A glutamate in a loop just beyond a helix is the most distinctive residue of this site on a thioesterase family protein from a Bacteroidales bacterium. Nearby runs a strand that carries leucines at one end and lysines at the other. The binder is a nanobody, numbered sequentially along its chain rather than by an antibody scheme. All the structures and binding effects here are computed, not measured.

Target sequence: MKPSLTIDLHLEKKIKSEAKHSAMSYGSGLVDVFSTPAMVAHMEQTCNELLLEHMEETETSVGIEICVKHVKATPIGDYITCKAKITEIVKNKITFSVESYDSKGKIGEGIHKRAIINKELFLQGLKN

Starting nanobody: EVQLVESGGGLVQAGGSLRLSCVASGIIVEENTMAWYRQPPGNERDWVATIIGEGTSYADSVKGRFTVSRDNAKNTLYLQMNSLEPEDTATYYCWDRNNKIWGQGTLVTVSS

Predicted complex (target, then binder):
């Protein structure tokens, strides 16, 4: 973990919602709207990207917790912005606040946790 | 071949402003994670700012004073530096994270 990794670091990331993001495409619903799984994926990606310049070459991060509410529907074709901010750092565990917005306002919010780990040691541990 | 060429460094009095440019070739700046780093004399490179898509992130020491931006038509990354302090004296580097390529650097000297 680099010294530049600090509380209140933030990143905003904007994407255009496309058919691949729909509830129908994920099989999580029957309407053609920006899906909860797509919102979660965008939130996790934003948090991971925030960390990229603050980790050593041998390190990566893995998601360990996601707890969010998806409170408004968004039509496919609208833009989604995720705002991520580091709220807590405890050893190798990083807590983020995450919020997602469409063109009309907030559509979701919550908390995400990631662990920064040694990439090679983690992969080796999966093999036993 | 990916190349990053910084310019706009120089000598400036404390409280002054400079705008650094990083002209890129071999990549599309808009599509990559781009950052500014600085290396004070005799020290390691320190992260200054990141731009990815429409997202920006700043080190605490420059927040509110520095702004990272880009001009997609010119394929150029910028760092607007305002309210400069002597502690901002460093060689400033453009960084393309996707290709792991540094620019040559541009020297900024802030006199008191």
């Amino acid at each position: 973990m680099k010294p530049s990794l600090t509380i209140d670091l933030h990143l905003e990331k904007k994407i255009k919602s496309e058919a691949k993001h729909s509830a129908m495409s994920y099989g999580s619903g029957l309407v053609d709207v920006f899906s909860t799984p797509a919102m979660v994926a965008h939130m996790e990606q934003t948090c991971n990207e925030l960390l990229l310049e603050h980790m050593e070459e041998t390190e990566t991060s893995v998601g360990i917790e996601i707890c969010v509410k998806h409170v408004k529907a968004t039509p496919i074709g609208d833009y989604i912005t995720c705002k991520a901010k580091i709220t807590e750092i405890v050893k190798n565990k990083i807590t983020f606040s995450v919020e997602s917005y469409d063109s009309k306002g907030k559509i979701g919010e919550g908390i995400h946790k990631r662990a920064i780990i040694n990439k090679e040691l983690f992969l080796q541990g999966l093999k036993n | 071949e990916v190349q990053l060429v910084e310019s706009g460094g120089g000598l400036v009095q404390a409280g002054g402003s400079l705008r650094l440019s990083c002209v890129a070739s071999g990549i599309i700046v808009e599509e990559n994670t781009m950052a500014w780093y600085r290396q004070p004399p005799g020290n390691e490179r320190d992260w200054v700012a990141t731009i990815i898509g429409e997202g920006t992130s700043y080190a605490d020491s420059v927040k509110g004073r520095f702004t990272v931006s880009r001009d997609n038509a010119k394929n150029t990354l910028y760092l607007q530096m305002n309210s400069l302090e002597p502690e901002d004296t460093a060689t400033y580097y453009c960084w393309d994270r996707n290709n792991k390529i540094w620019g040559q650097g541009t020297l900024v000297t802030v006199s008191s």

In the starting model that glutamate, target E53, accepts hydrogen bonds from binder Y37 and W95 and forms a salt bridge with R97. Framework residue W47 lies against target L9, E53 and H54. CDR2 follows the strand, with binder S57 bonding to the backbone of target H10, G55 pairing with the backbone of target E12, and I52 resting on target L11 and the helix residue E49. All substitutions are in the binder, and each trial is compared with the working design, the best so far.

Trial 1 makes E30K in CDR1, and it scores above the starting nanobody. Neither side chain holds a steady contact with the target, and binder E54 stops touching target K14, so the contacts do not explain the gain. E30K is carried forward.

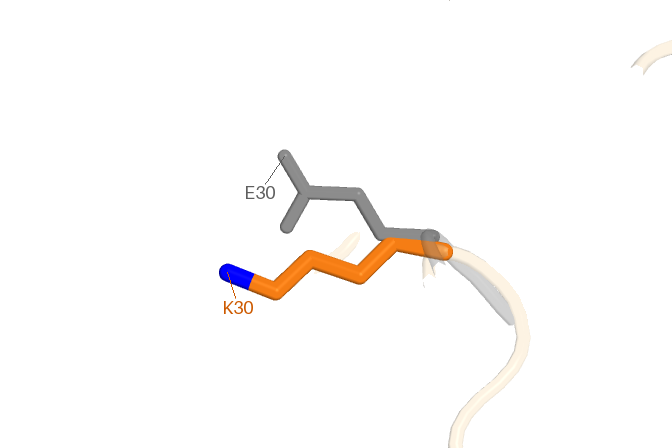
E30K is shown with the old side chain gray and the new one orange; target residues, blue in the close-ups, are too distant to be drawn here. Here and below, any dashes link polar atoms that lie close in one sampled model; only those that persist from model to model count as bonds in the text.

Trial 2, R97G in CDR3, is a far poorer predicted binder. The arginine pairs with target E53, lies against L52 and donates a hydrogen bond to the L52 backbone. Glycine has no side chain for any of this, which probably explains why the variant cannot be placed reliably on the target.

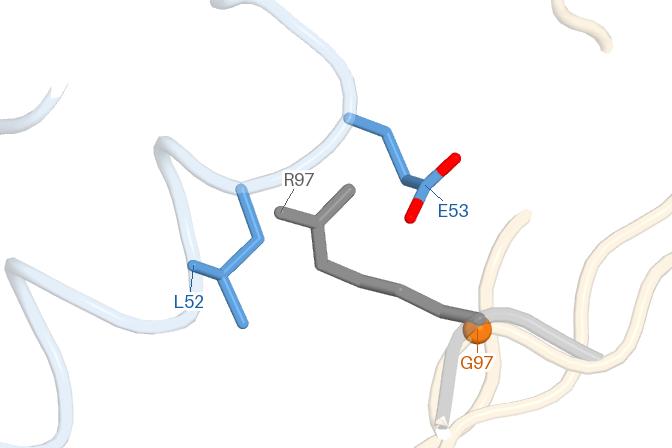
R97G is laid onto the earlier pose beside target L52 and E53.

In trial 3, G55S in CDR2 is strongly disfavored by the calculation. In the working design the glycine only brushes target L11 and E12, yet with serine no dependable pose emerges. There may be no room for a side chain beside the strand, or the loop may need a backbone conformation that glycine adopts most easily.

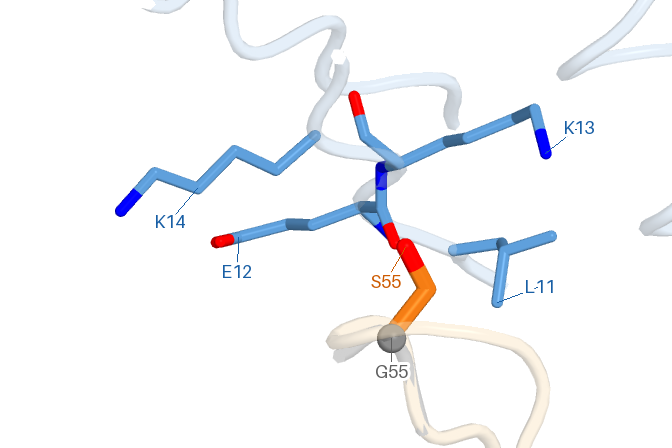
G55S is laid onto the earlier pose along target L11 to K14.

W95T, in CDR3, underperforms badly in silico in trial 4. The tryptophan's indole donates a hydrogen bond to target E53, and without it the binding mode becomes uncertain. Threonine is also a donor, but is presumably too short to reach the carboxylate or fill the space left by the ring.

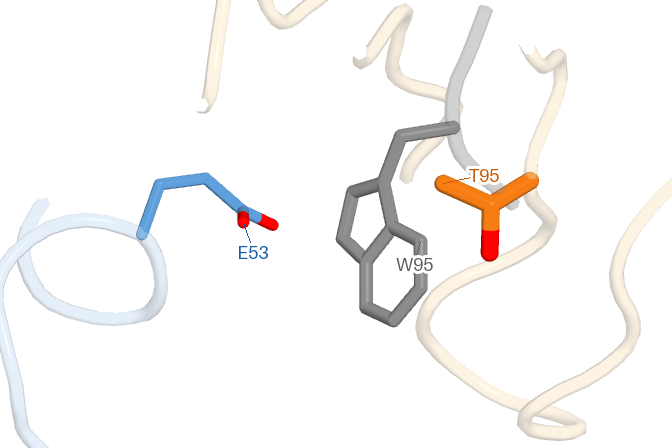
W95T is shown with target E53.

Trial 5 makes S57G in CDR2 and scores far below the working design. The serine's hydrogen bond to the backbone of target H10 goes, and no convincing complex remains. This small polar side chain seems to help align CDR2 with the strand, though glycine may also loosen the binder's own backbone.

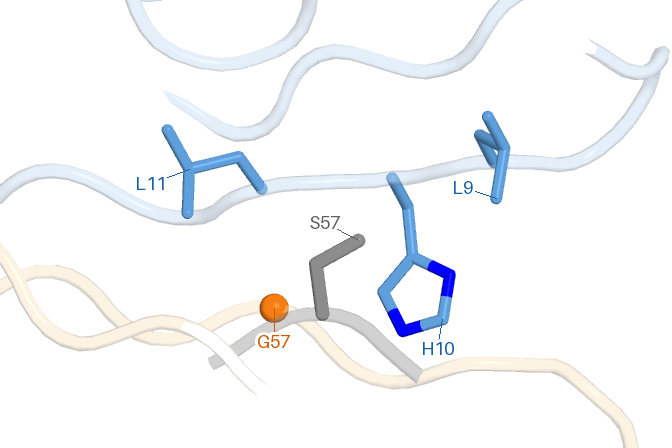
S57G is shown with target L9, H10 and L11.

Trial 6 combines T50F/G55N in CDR2, giving a much poorer predicted binder. Binder T50 had rested against target E53 and G55 had skimmed the strand, whereas the variant has no settled position. Both substitutions add bulk and could crowd the interface, but their effects cannot be separated.

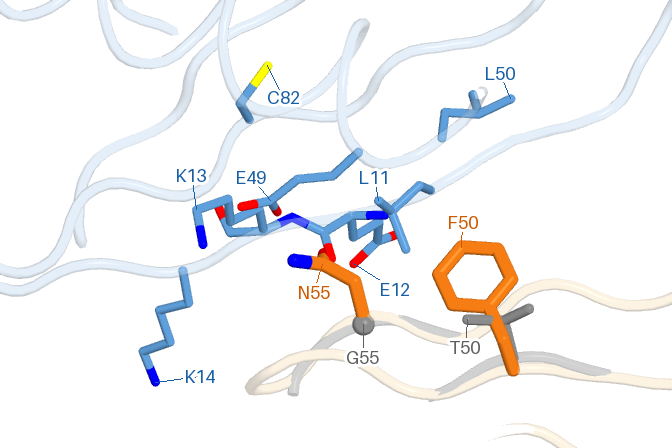
T50F/G55N is laid onto the earlier pose near target L11 to K14, E49, L50 and C82.

The calculation strongly disfavors G55K/T56S in trial 7. The original CDR2 residues make only glancing contact with target H10 to E12, and the variant cannot be placed with confidence. T56S may contribute, but every replacement of binder G55 so far accompanies a large drop, which suggests that the glycine matters.

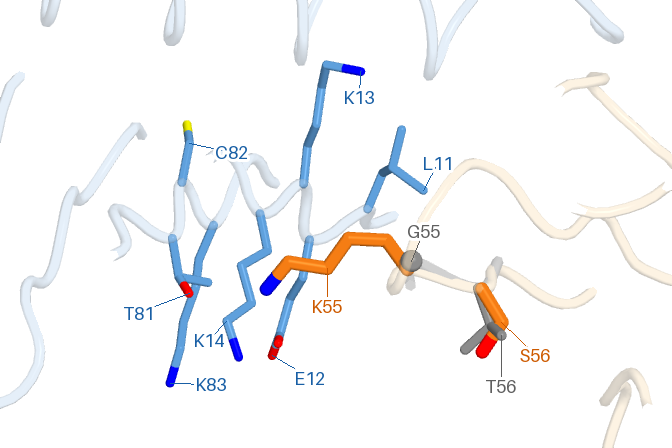
G55K/T56S is laid onto the earlier pose near target L11 to K14 and T81 to K83.

Trial 8, T33H/T56V, outperforms the working design in silico. In CDR1, T33 hardly reached target E53, whereas histidine hydrogen-bonds to it and lies against both it and target L52. In CDR2, V56 remains marginal, just grazing target H10. Binder T50 loses its contact with target E53, and binder K100 its salt bridge to target E57. A longer polar side chain reaching the glutamate is a plausible reason for the gain, but neither substitution is tested alone. Both are kept.

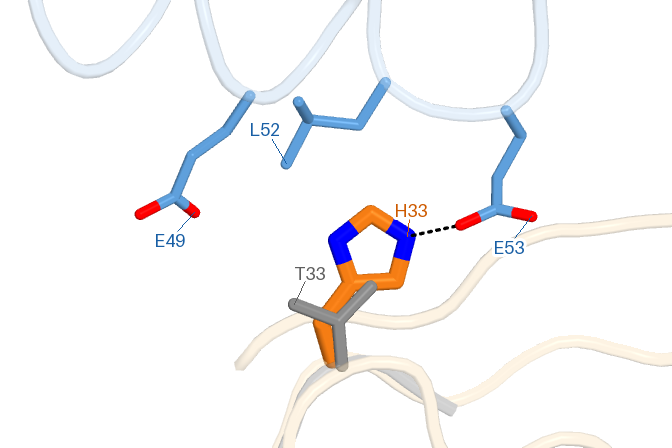
T33H is shown with target E49, L52 and E53.

In trial 9, S57M/R97M scores far below this new working design. Methionine can reproduce neither the serine's bond to the target H10 backbone nor the arginine's salt bridge to target E53, and no reliable pose is found. Both positions have already proved sensitive, so either could be responsible.

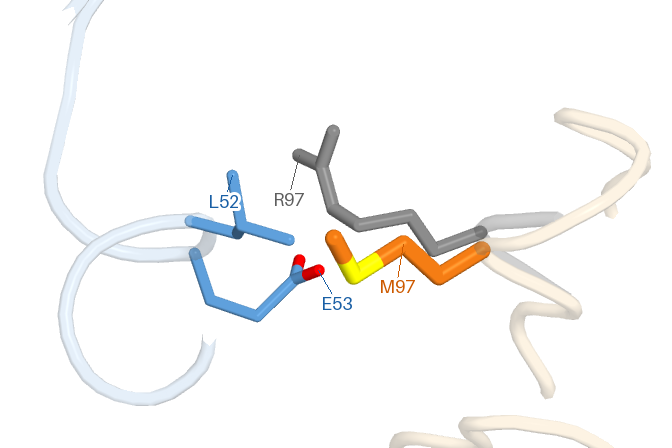
R97M is laid onto the earlier pose beside target L52 and E53.

Trial 10 makes I52V/G53D in CDR2, and the result is a far better predicted binder. Valine keeps the contact with target L11 but gives up the one with E49. Where glycine had no steady partner, binder D53 lies against target K13 and K14 and hydrogen-bonds to the K14 backbone. Binder H33 leaves target L52 and now touches and bonds to E49, while binder V56 gains a backbone hydrogen bond to target H10.

The smaller valine may leave room for the histidine at target E49, and an acidic side chain should suit the neighboring lysines, although no salt bridge appears there. The trial does not divide the credit, and both substitutions join the working design.

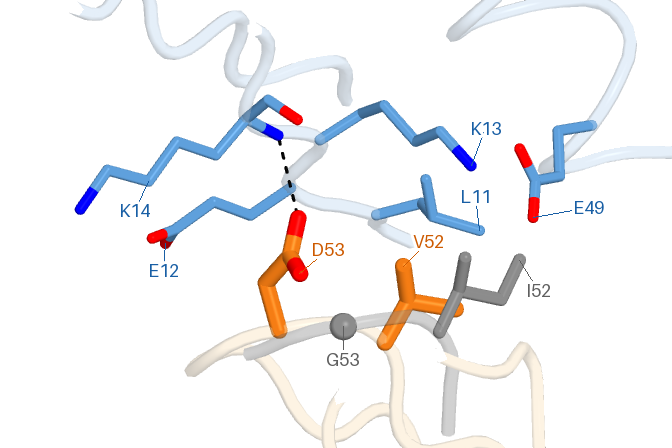
I52V/G53D is shown with target L11 to K14 and E49.

D53L, in trial 11, underperforms by a wide margin in silico. Leucine only skims target K13 and K14 and makes no bond to the K14 backbone, and binder V56 loses its bond to target H10 as well. Since leucine is branched much like aspartate, this single change points to the carboxylate as the useful feature.

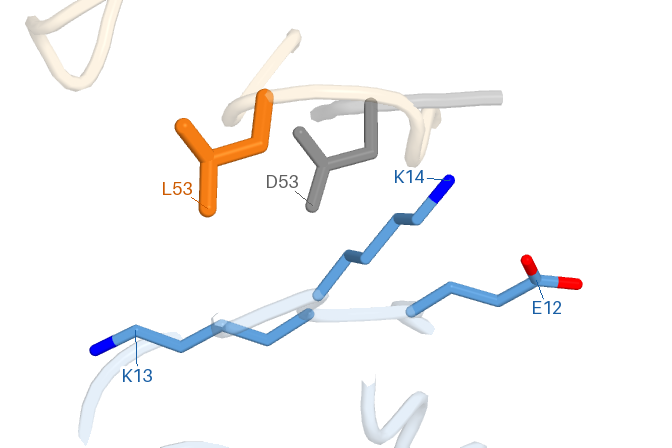
D53L is shown with target E12, K13 and K14.

Trial 12, S57T/R97I, is heavily disfavored by the calculation. The serine had held target H10 and the arginine target L52 and E53, but the variant yields no trustworthy pose. Isoleucine removes the positive charge, which may be enough to explain the drop, so it remains open whether threonine's hydroxyl could serve at binder position 57.

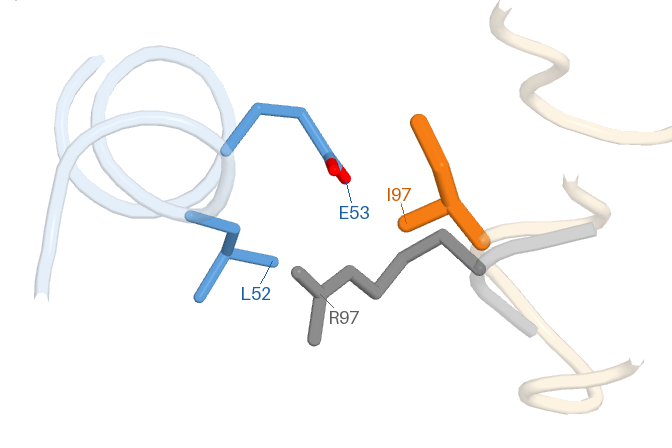
R97I is laid onto the earlier pose beside target L52 and E53.

Trial 13 restores two starting residues with H33T/V52I and scores far below the working design. Threonine loses the histidine's bonds to target E49 and E53, and isoleucine again touches E49. Binder D53 gains a salt bridge to target K13 but loses its bond to the K14 backbone, and binder V56 loses its bond to target H10. The aspartate apparently needs support from binder position 33, 52 or both, and a new salt bridge does not make up for the losses.

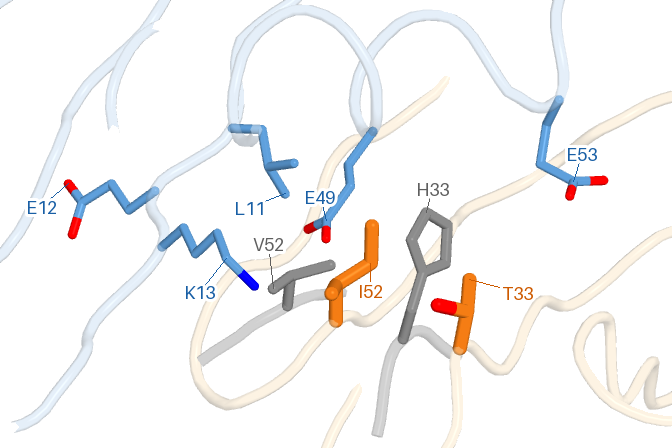
H33T/V52I is shown with target L11, E12, K13, E49 and E53.

With D53W/Y58F in CDR2, trial 14 gives a much poorer predicted binder. Tryptophan leans on target K14 but lacks the aspartate's bond to that backbone and its contact with K13. Binder Y58 had only grazed target L9, and F58 has no steady partner. The larger change in contacts is at binder position 53, though Y58F cannot be excluded as a cause.

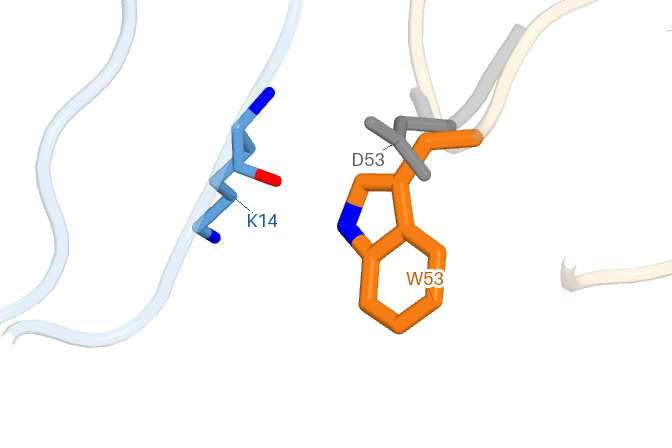
D53W is shown beside target K14, with the old binder laid onto the new pose.

In trial 15, D53F alone underperforms greatly in silico. The ring rests on target K13, but the interactions with K14 disappear, and binder W47 and S57 lose their packing against target S4 and H10, respectively. As with leucine, hydrophobic surface seems a poor exchange for a hydrogen bond to the strand.

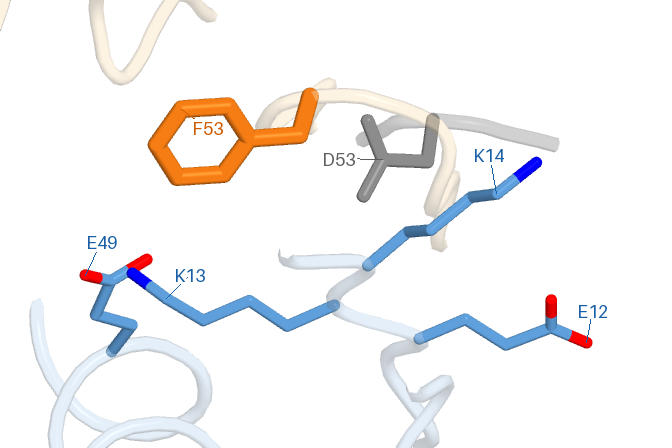
D53F is shown with target E12, K13, K14 and E49.

Trial 16 pairs E54Y/R97F, which the calculation strongly disfavors. Binder E54 in CDR2 had scarcely met target E12, while R97 was closely engaged with target L52 and E53, and the variant's placement is uncertain. Losing the arginine is the likelier cause, as phenylalanine offers neither its charge nor its donors, but the pair does not isolate it.

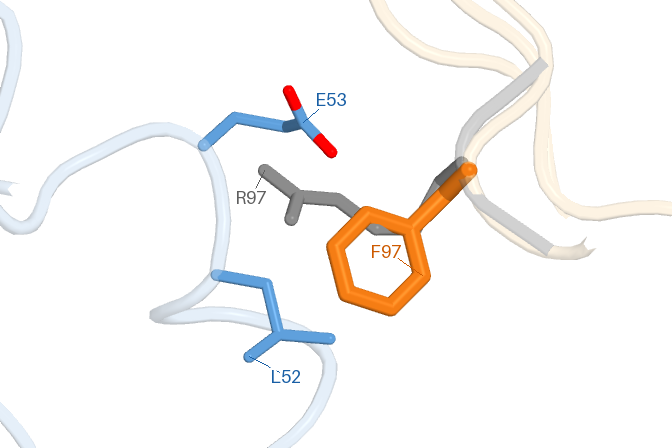
R97F is laid onto the earlier pose beside target L52 and E53.

S57Y/R97L scores far below the working design in trial 17. No credible complex is obtained, so the explanation rests on the earlier contacts. Tyrosine probably carries its hydroxyl too far out to bond to the target H10 backbone, and leucine, though it might touch target L52, cannot pair with the glutamate next to it.

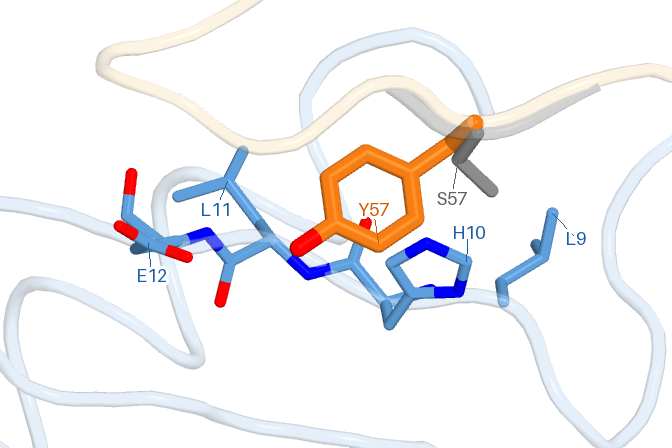
S57Y is laid onto the earlier pose along target L9 to E12.

Trial 18, V52Y/D53I, is a poorer predicted binder. The nanobody adopts a different pose, with tyrosine against target K13 and E49 instead of L11, and isoleucine finding no lasting contact in place of the aspartate's hold on K13 and K14. Because the binder has moved, this more moderate drop says little about whether either residue fits the earlier arrangement.

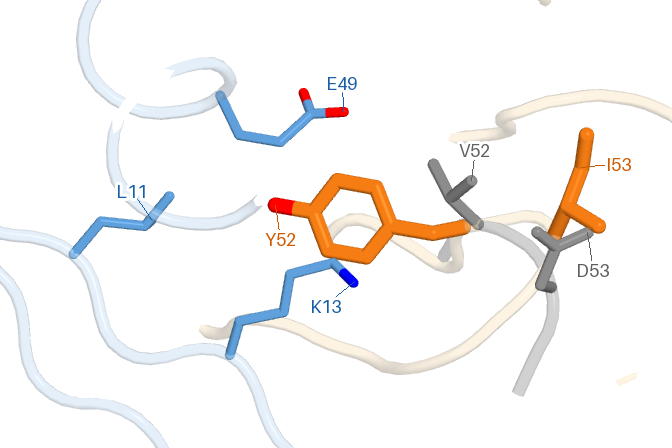
V52Y/D53I is shown with target L11, K13 and E49, with the old binder laid onto the new pose.

In trial 19, V52N underperforms severely in silico. Valine had made a hydrophobic contact with target L11, and with asparagine the model finds no dependable binding mode. The two are similar in size, so the likely problem is a polar amide facing a leucine that cannot satisfy its hydrogen bonds.

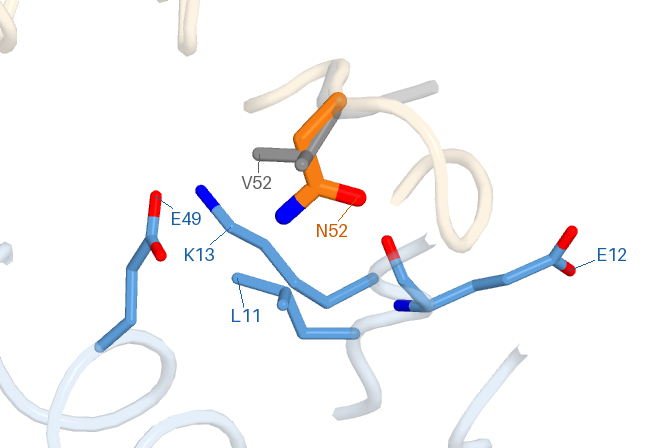
V52N is laid onto the earlier pose near target L11, E12, K13 and E49.

The best design overall comes from trial 10 and carries E30K/T33H/I52V/G53D/T56V. It is a far better predicted binder than the starting nanobody, and its interface is modelled with confidence.

Final sequence: EVQLVESGGGLVQAGGSLRLSCVASGIIVKENHMAWYRQPPGNERDWVATIVDEGVSYADSVKGRFTVSRDNAKNTLYLQMNSLEPEDTATYYCWDRNNKIWGQGTLVTVSS

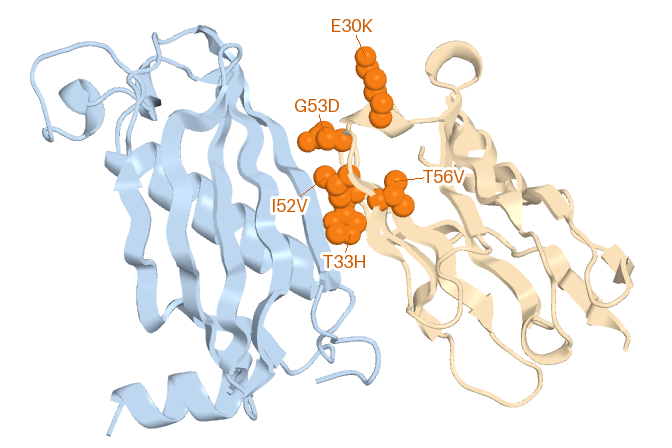
The whole final complex is shown with the target pale blue, the binder pale orange and the side chains that differ from the start as orange spheres.

The predictions favor a binder that surrounds target E53 with hydrogen-bond donors and a positive charge. Binder R97 supplies the salt bridge, W95 and Y37 supply aromatic donors, and H33 spans target E49 and E53. Single substitutions support the importance of R97 and W95. H33 changes only in pairs, and the case for Y37 and for the broad packing of W47 rests on modelled contacts alone.

Along the strand, the predictions favor compact CDR2 residues and hydrogen bonds to the target's backbone. That means a small hydrophobic valine at binder position 52 against target L11, aspartate at 53 beside the lysines, glycine at 55, and serine at 57, which joins the V56 backbone in holding target H10. The changes to avoid, on this computed evidence, are adding a side chain at binder position 55, placing a polar amide at 52 or a hydrophobic residue at 53, removing the hydroxyl at 57, shortening W95 and giving up the arginine at 97.